Client: The target is an SMI1/KNR4 family protein from Planctomycetaceae, possibly just one domain of it.

Target sequence: MELDDIYEELLVLVSDYGAQVDTPIESEHFFEALIKEFDGTQSEFLLFVQDNLPNWYRSVPENGPNWIQDAEWQFHDGKPMLFLGEIKVPKSAGVFHDDAAVFIFLSESGISKSVIQVA

Starting binder: GKLEVEVEKKGIKLKIILILEEDGKAKIYVYVYTLEKLKYVQKLVFEAESEEKALEFINSVKQ

Computed backbone of the complex, before any changes:
């Protein structure tokens, strides 16, 4: 079983958690590693993923990130980071050329990352 | 002029410092902390075209 064989089904599952299959590249590597180690059928793998997504893509805000563009869940050390929160930046503030948001992620080791999306 | 504002969101606490610059623009420093233990996470820096615009940013974040 290869990532390409299940891409569309996997995309449906992860999109409910505000994630992508191959963006960033660390997401692609994460799922490829899971597939390599999984012993079972394609359907069993998809159920395994569905059951574990809440444990992998953890979010302090209950609803997760409200992405303006395509989802960009951040990774550190090969694992999804904790989504800590987001800051809305309105166009009227004159900081960005359109409405924007900053999405803040934190690893278990205390490394932080942020993603900026502009509408 | 210097203005400090604290805002609590789900999961984070923000300390926002607004500094007016001589050219009429405003620097907006946003210090991000975890809500529970107030552990420092990161600093974000934005620039607004005026104090009025910077206040709109702060008001928006409070909502």
């Amino acid at each position: 079983m290869e990532l390409d064989d299940i891409y569309e089904e996997l995309l449906v599952l992860v999109s409910d958690y505000g994630a992508q299959v191959d963006t960033p590249i660390e997401s692609e590597h994460f799922f490829e590693a899971l597939i390599k180690e999984f012993d079972g059928t394609q359907s069993e793998f998809l159920l395994f993923v569905q059951d574990n997504l809440p444990n992998w893509y953890r979010s302090v805000p209950e609803n997760g990130p409200n992405w303006i563009q395509d989802a960009e869940w951040q990774f550190h050390d090969g694992k999804p980071m904790l989504f800590l929160g987001e800051i809305k930046v309105p166009k009227s503030a004159g900081v960005f050329h359109d409405d924007a948001a900053v999405f803040i992620f934190l690893s278990e080791s205390g490394i932080s990352k942020s993603v900026i999306q502009v509408a | 002029g210097k203005l400090e504002v604290e805002v609590e969101k789900k999961g984070i606490k923000l300390k926002i410092i607004l500094i007016l610059e001589e050219d009429g623009k405003a620097k907006i420093y946003v210090y991000v902390y975890t809500l529970e233990k107030l552990k420092y996470v990161q600093k974000l820096v934005f620039e607004a075209e005026s104090e009025e615009k910077a206040l709109e940013f702060i008001n928006s974040v409070k909502q």

What is the site like?

Consultant: It is a largely hydrophobic stretch of the target's strands, including L84, I87, V89, V102 and I104, with S112 and S114 alongside. Next to it lie S92 and A93 in a helix and P90 and V95 in loops. The binder meets it with its own strands and a helix. All structures and binding changes here are computed predictions, not experimental observations.

Client: How does the binder fare with K53H? That helix lysine hydrogen-bonds to the backbone of target S92 and rests against A93.

Consultant: Predicted affinity is far lower, and the mutant has no reliable placement on the target. Histidine is shorter and stiffer, so it probably cannot reach that backbone as lysine does. The starting design remains the incumbent, our best so far.

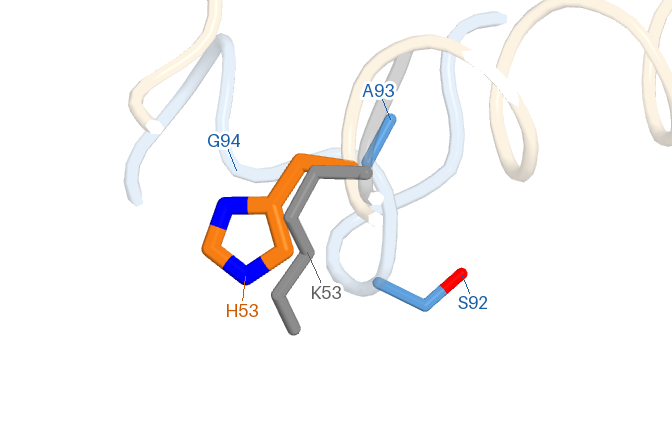
K53H near target S92, A93 and G94, with the old side chain gray, the new one orange and target residues blue. In every panel, a dashed line is a polar contact in that particular model; only those that persist from model to model count as bonds in the text.

Client: What about V32W, where the valine in the binder's third strand packs against target I104?

Consultant: It is predicted to destabilize the complex severely, leaving no trustworthy arrangement. The space against I104 may be too tight for anything much larger than valine.

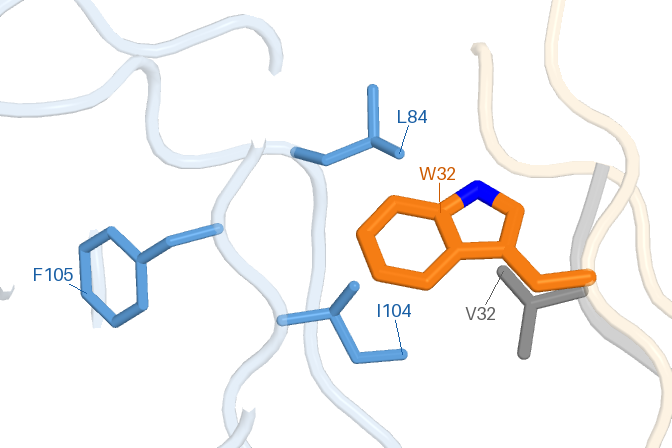
V32W with target L84, I104 and F105.

Client: And L44N? The leucine, in the binder's fourth strand, lies against target V102.

Consultant: This is predicted to be very harmful, and no convincing complex forms. Asparagine would put a polar amide in a hydrophobic spot that seems suited to leucine's shape.

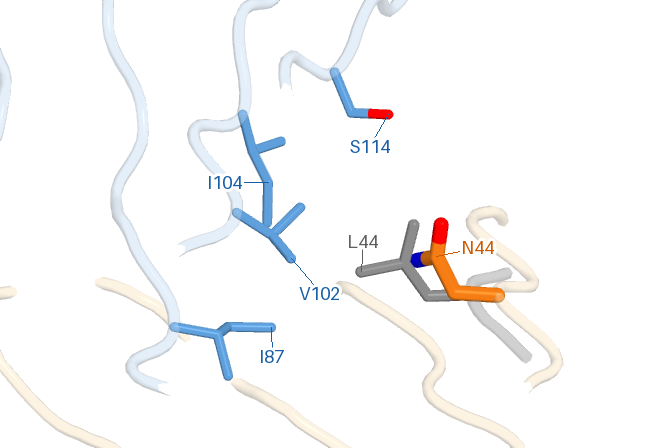
L44N with target I87, V102, I104 and S114.

Client: I12V shortens a residue in the binder's second strand that contacts target L84. What happens?

Consultant: Predicted affinity is lower, so isoleucine stays. Valine still meets L84, but with a carbon fewer it probably covers less of it.

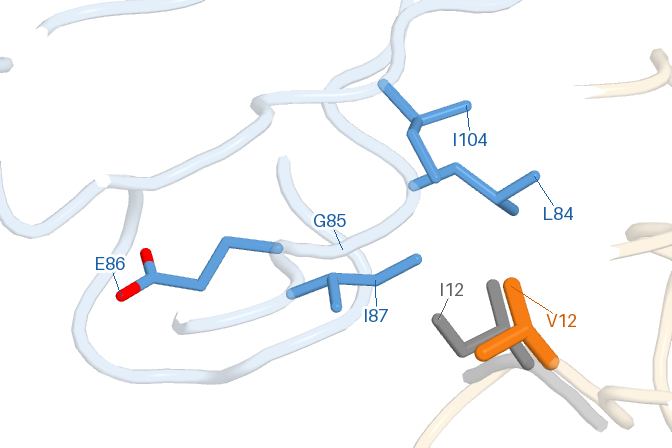
I12V with target L84, I87 and I104.

Client: On the same strand, binder L14 packs against target I87. What does L14Y do?

Consultant: It is predicted to improve binding, and this mutant becomes the incumbent. Tyrosine keeps the I87 contact, while binder S60 gains a hydrogen bond to the backbone of target K88. The broad ring may cover I87 better and settle the nearby helix.

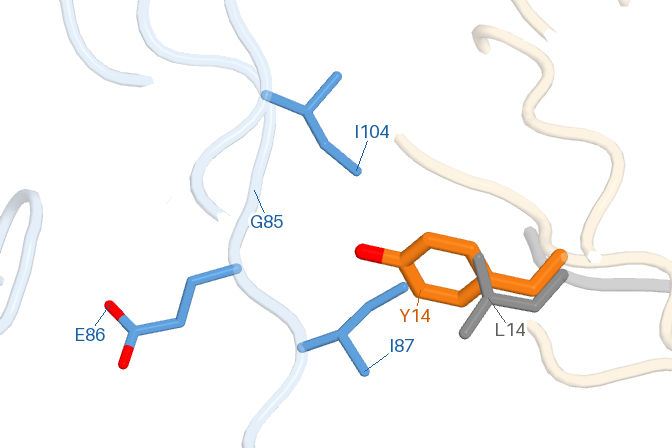
L14Y with target G85, E86, I87 and I104.

Client: How about V61I, at a binder helix position that only grazes target I87?

Consultant: The change is predicted to impair binding badly, with no dependable placement. So faint a contact doesn't explain that, though the extra carbon might crowd the binder's own core.

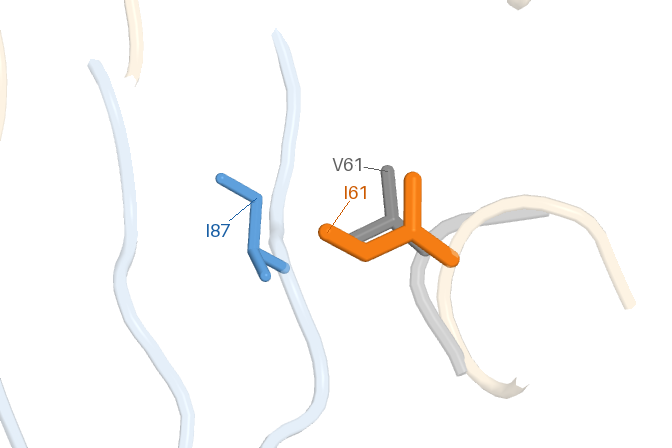
V61I beside target I87.

Client: K39R alters a residue in the binder's fourth strand with no lasting target contact. Does it matter?

Consultant: Predicted affinity is much lower, and the mutant's position on the target is uncertain. The charge is unchanged, and the contacts offer no explanation.

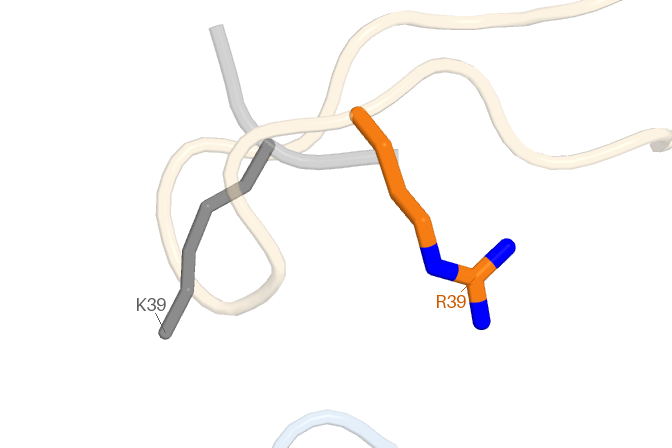
K39R, with no target residue close enough to draw.

Client: What of L44F? In the incumbent, this leucine lightly brushes target I87, V102, I104 and S114.

Consultant: It is predicted to diminish binding sharply, and no credible complex emerges. With asparagine also disfavored, the position seems to need both leucine's hydrophobicity and its shape. A rigid ring may not fit among those neighbors.

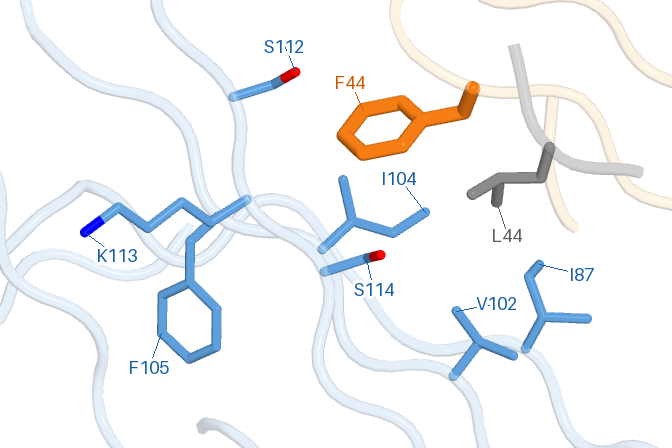
L44F with target I87, V102, I104 and S114.

Client: Further along that strand, binder A48 just skims target A93, G94 and V95. How does A48F do?

Consultant: It is predicted to stabilize the complex and joins L14Y in the incumbent. The ring packs against A93 and V95, apparently filling space that alanine leaves open. That seems to outweigh the losses: binder F46 lets go of target V95 and F96, and binder E56 of target A93.

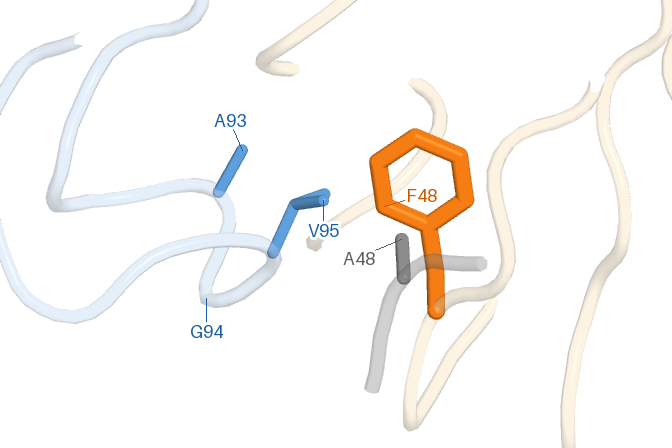
A48F with target A93, G94 and V95.

Client: And L3E, in the binder's first strand, where leucine makes no regular contact with the target?

Consultant: It is predicted to be harmless but brings no clear gain, so the incumbent stands. Glutamate also stays clear of the target, which probably explains the tolerance.

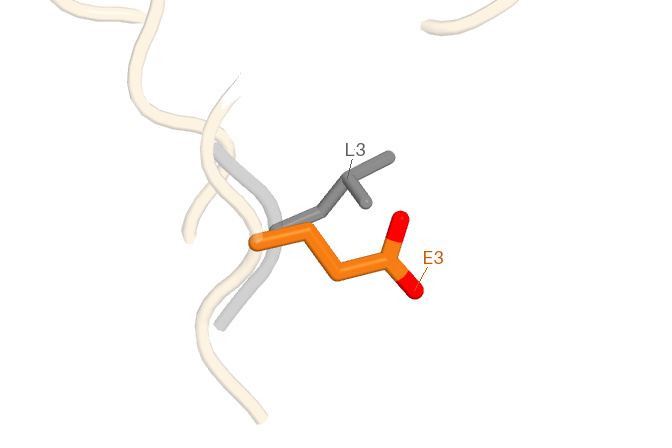
L3E, with no target residue near enough to show.

Client: E56, in the binder's helix, hydrogen-bonds to target S92. What comes of E56I?

Consultant: It is predicted to boost binding, and the incumbent now carries it too. Isoleucine gives up the hydrogen bond but packs against S92 and A93. An exposed hydrogen bond competes with water, so hydrophobic cover may be worth more here.

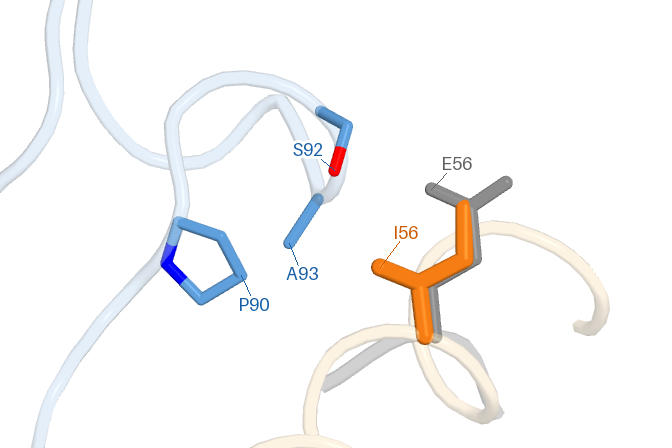
E56I with target P90, S92 and A93.

Client: What about V30T? That valine, in the binder's third strand, makes only slight contact with target I87.

Consultant: The change is predicted to be harmful and is not kept. Threonine has a similar shape and the same light contact, so the likely cost is a hydroxyl in hydrophobic surroundings.

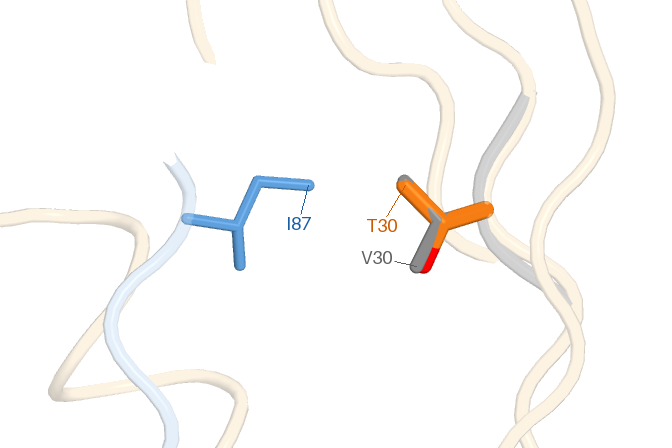
V30T beside target I87.

Client: Binder E47, in the fourth strand, hardly reaches target V95. How does E47D compare?

Consultant: Predicted affinity is essentially unchanged, and glutamate stays. Aspartate keeps the charge and the marginal contact, so side chain length appears to matter little.

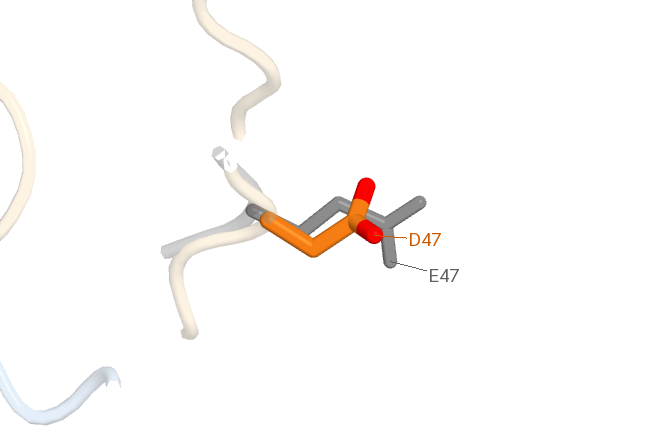
E47D, with no target residue drawn nearby.

Client: What does V32L do to the binder valine that sits against target I104?

Consultant: It is predicted to impair binding greatly. Leucine still touches I104, but binder T34 loses its packing on target L84, and binder L44 on target V102. Together with the tryptophan result, this suggests that extra bulk here props the surfaces apart.

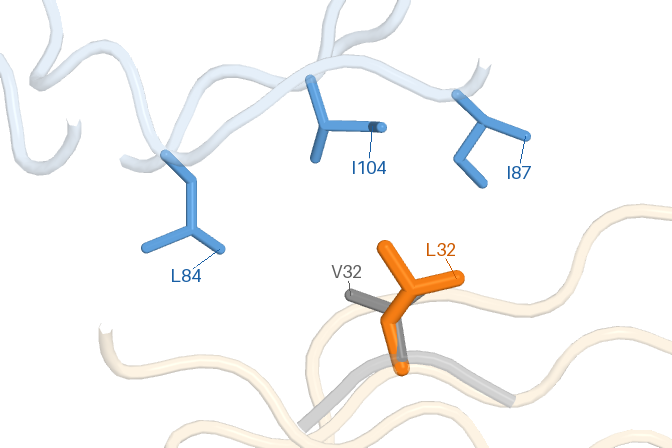
V32L with target L84, I87 and I104.

Client: And F57W, where the phenylalanine of the binder's helix presses on target I87 and V89?

Consultant: Predicted affinity is far lower. Tryptophan holds I87 but loses V89, while binder T34 comes away from target L84 and binder I56 from target S92. The larger ring probably shifts the binder out of register.

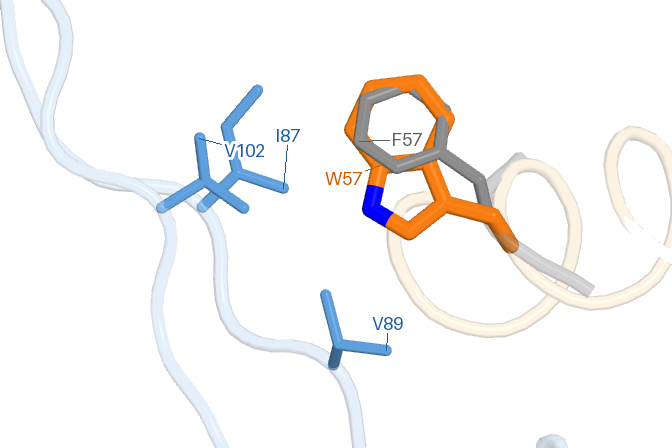
F57W with target I87, V89 and V102.

Client: Binder F46, in the fourth strand, now rests on target V89 and V102. How does F46W fare?

Consultant: It is predicted to destabilize the complex markedly, with no reliable placement. The hollow by those valines may have room for phenylalanine but not a double ring.

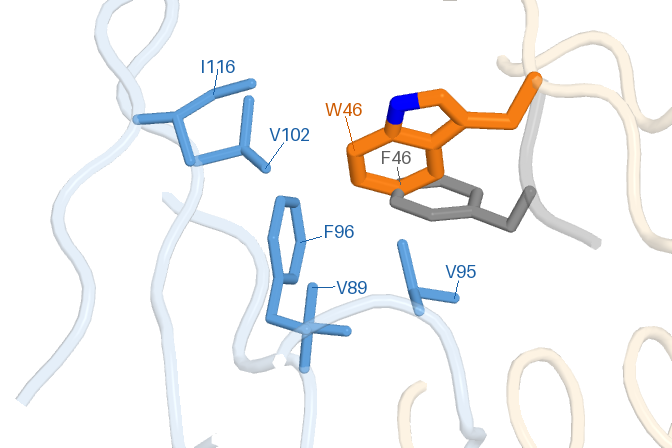
F46W with target V89, V95, F96 and V102.

Client: On that strand, binder Q42 hydrogen-bonds to target S112 and S114. What is the effect of Q42F?

Consultant: It is predicted to be highly harmful. The ring lies against both serines but cannot hydrogen-bond to them. Binder V41 also loses its backbone hydrogen bond to target S112, and binder V32 and T34 part from target I104 and L84. Glutamine's amide seems to anchor this edge of the interface.

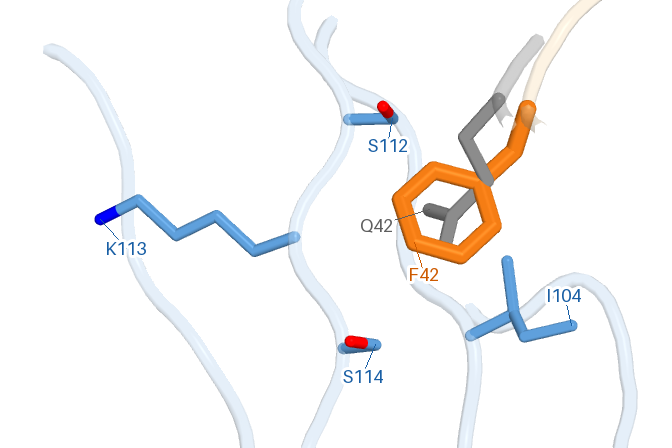
Q42F with target I104, S112, K113 and S114.

Client: What about F48I, replacing the binder ring that covers target A93 and V95?

Consultant: It is predicted to diminish binding steeply, and no convincing complex remains. Size alone cannot explain this, since the smaller alanine supports a complex in earlier designs. Isoleucine's branched shape may fit poorly where a flat ring lies well.

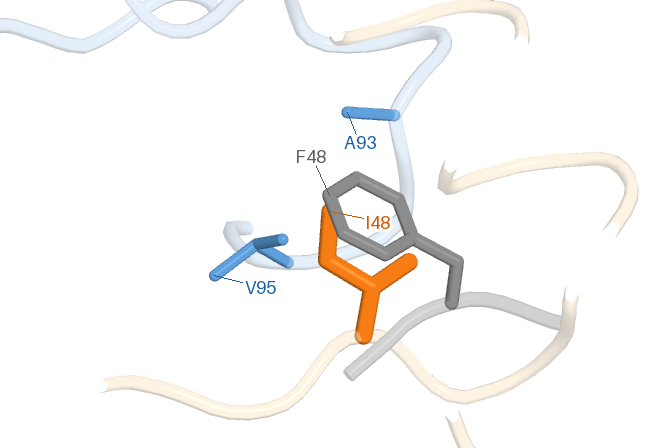
F48I with target A93 and V95.

Client: Which design is best overall?

Consultant: The incumbent with L14Y, A48F and E56I. Its predicted affinity is far higher than the starting binder's, and its interface is modelled with confidence.

Final binder: GKLEVEVEKKGIKYKIILILEEDGKAKIYVYVYTLEKLKYVQKLVFEFESEEKALIFINSVKQ

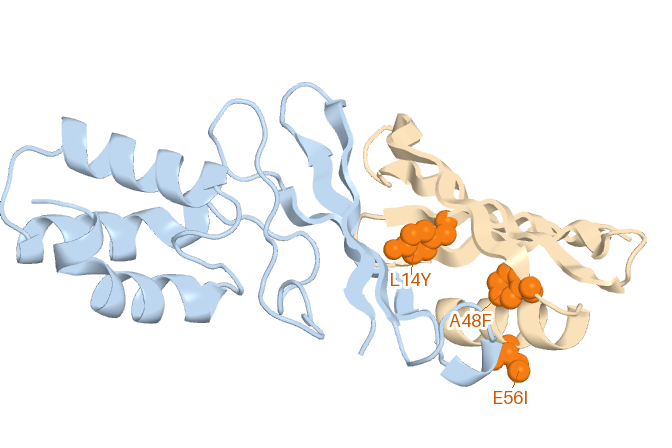
The whole final complex, with the target pale blue, the binder pale orange and the side chains that differ from the start as orange spheres.

Client: So what does this target want from a binder?

Consultant: The predictions favor closely fitted hydrophobic side chains across its strands: binder I12 on target L84, Y14 on I87, V32 on I104, L44 on V102, F46 on V89 and V102, and F57 on I87 and V89. Around target S92, A93 and V95, they favor added hydrophobic cover, from a flat ring at binder position 48 and isoleucine at 56.

They also favor keeping the polar anchors: binder Q42 to target S112 and S114, the backbone of binder V41 to target S112, and binder K53 to the backbone of target S92.

In the binder, they argue against more bulk at 32, 44, 46, 57 and 61, polar groups at 30 and 44, a shorter side chain at 12, isoleucine at 48 and, for unclear reasons, arginine at 39. Positions 3 and 47 tolerate the changes tried.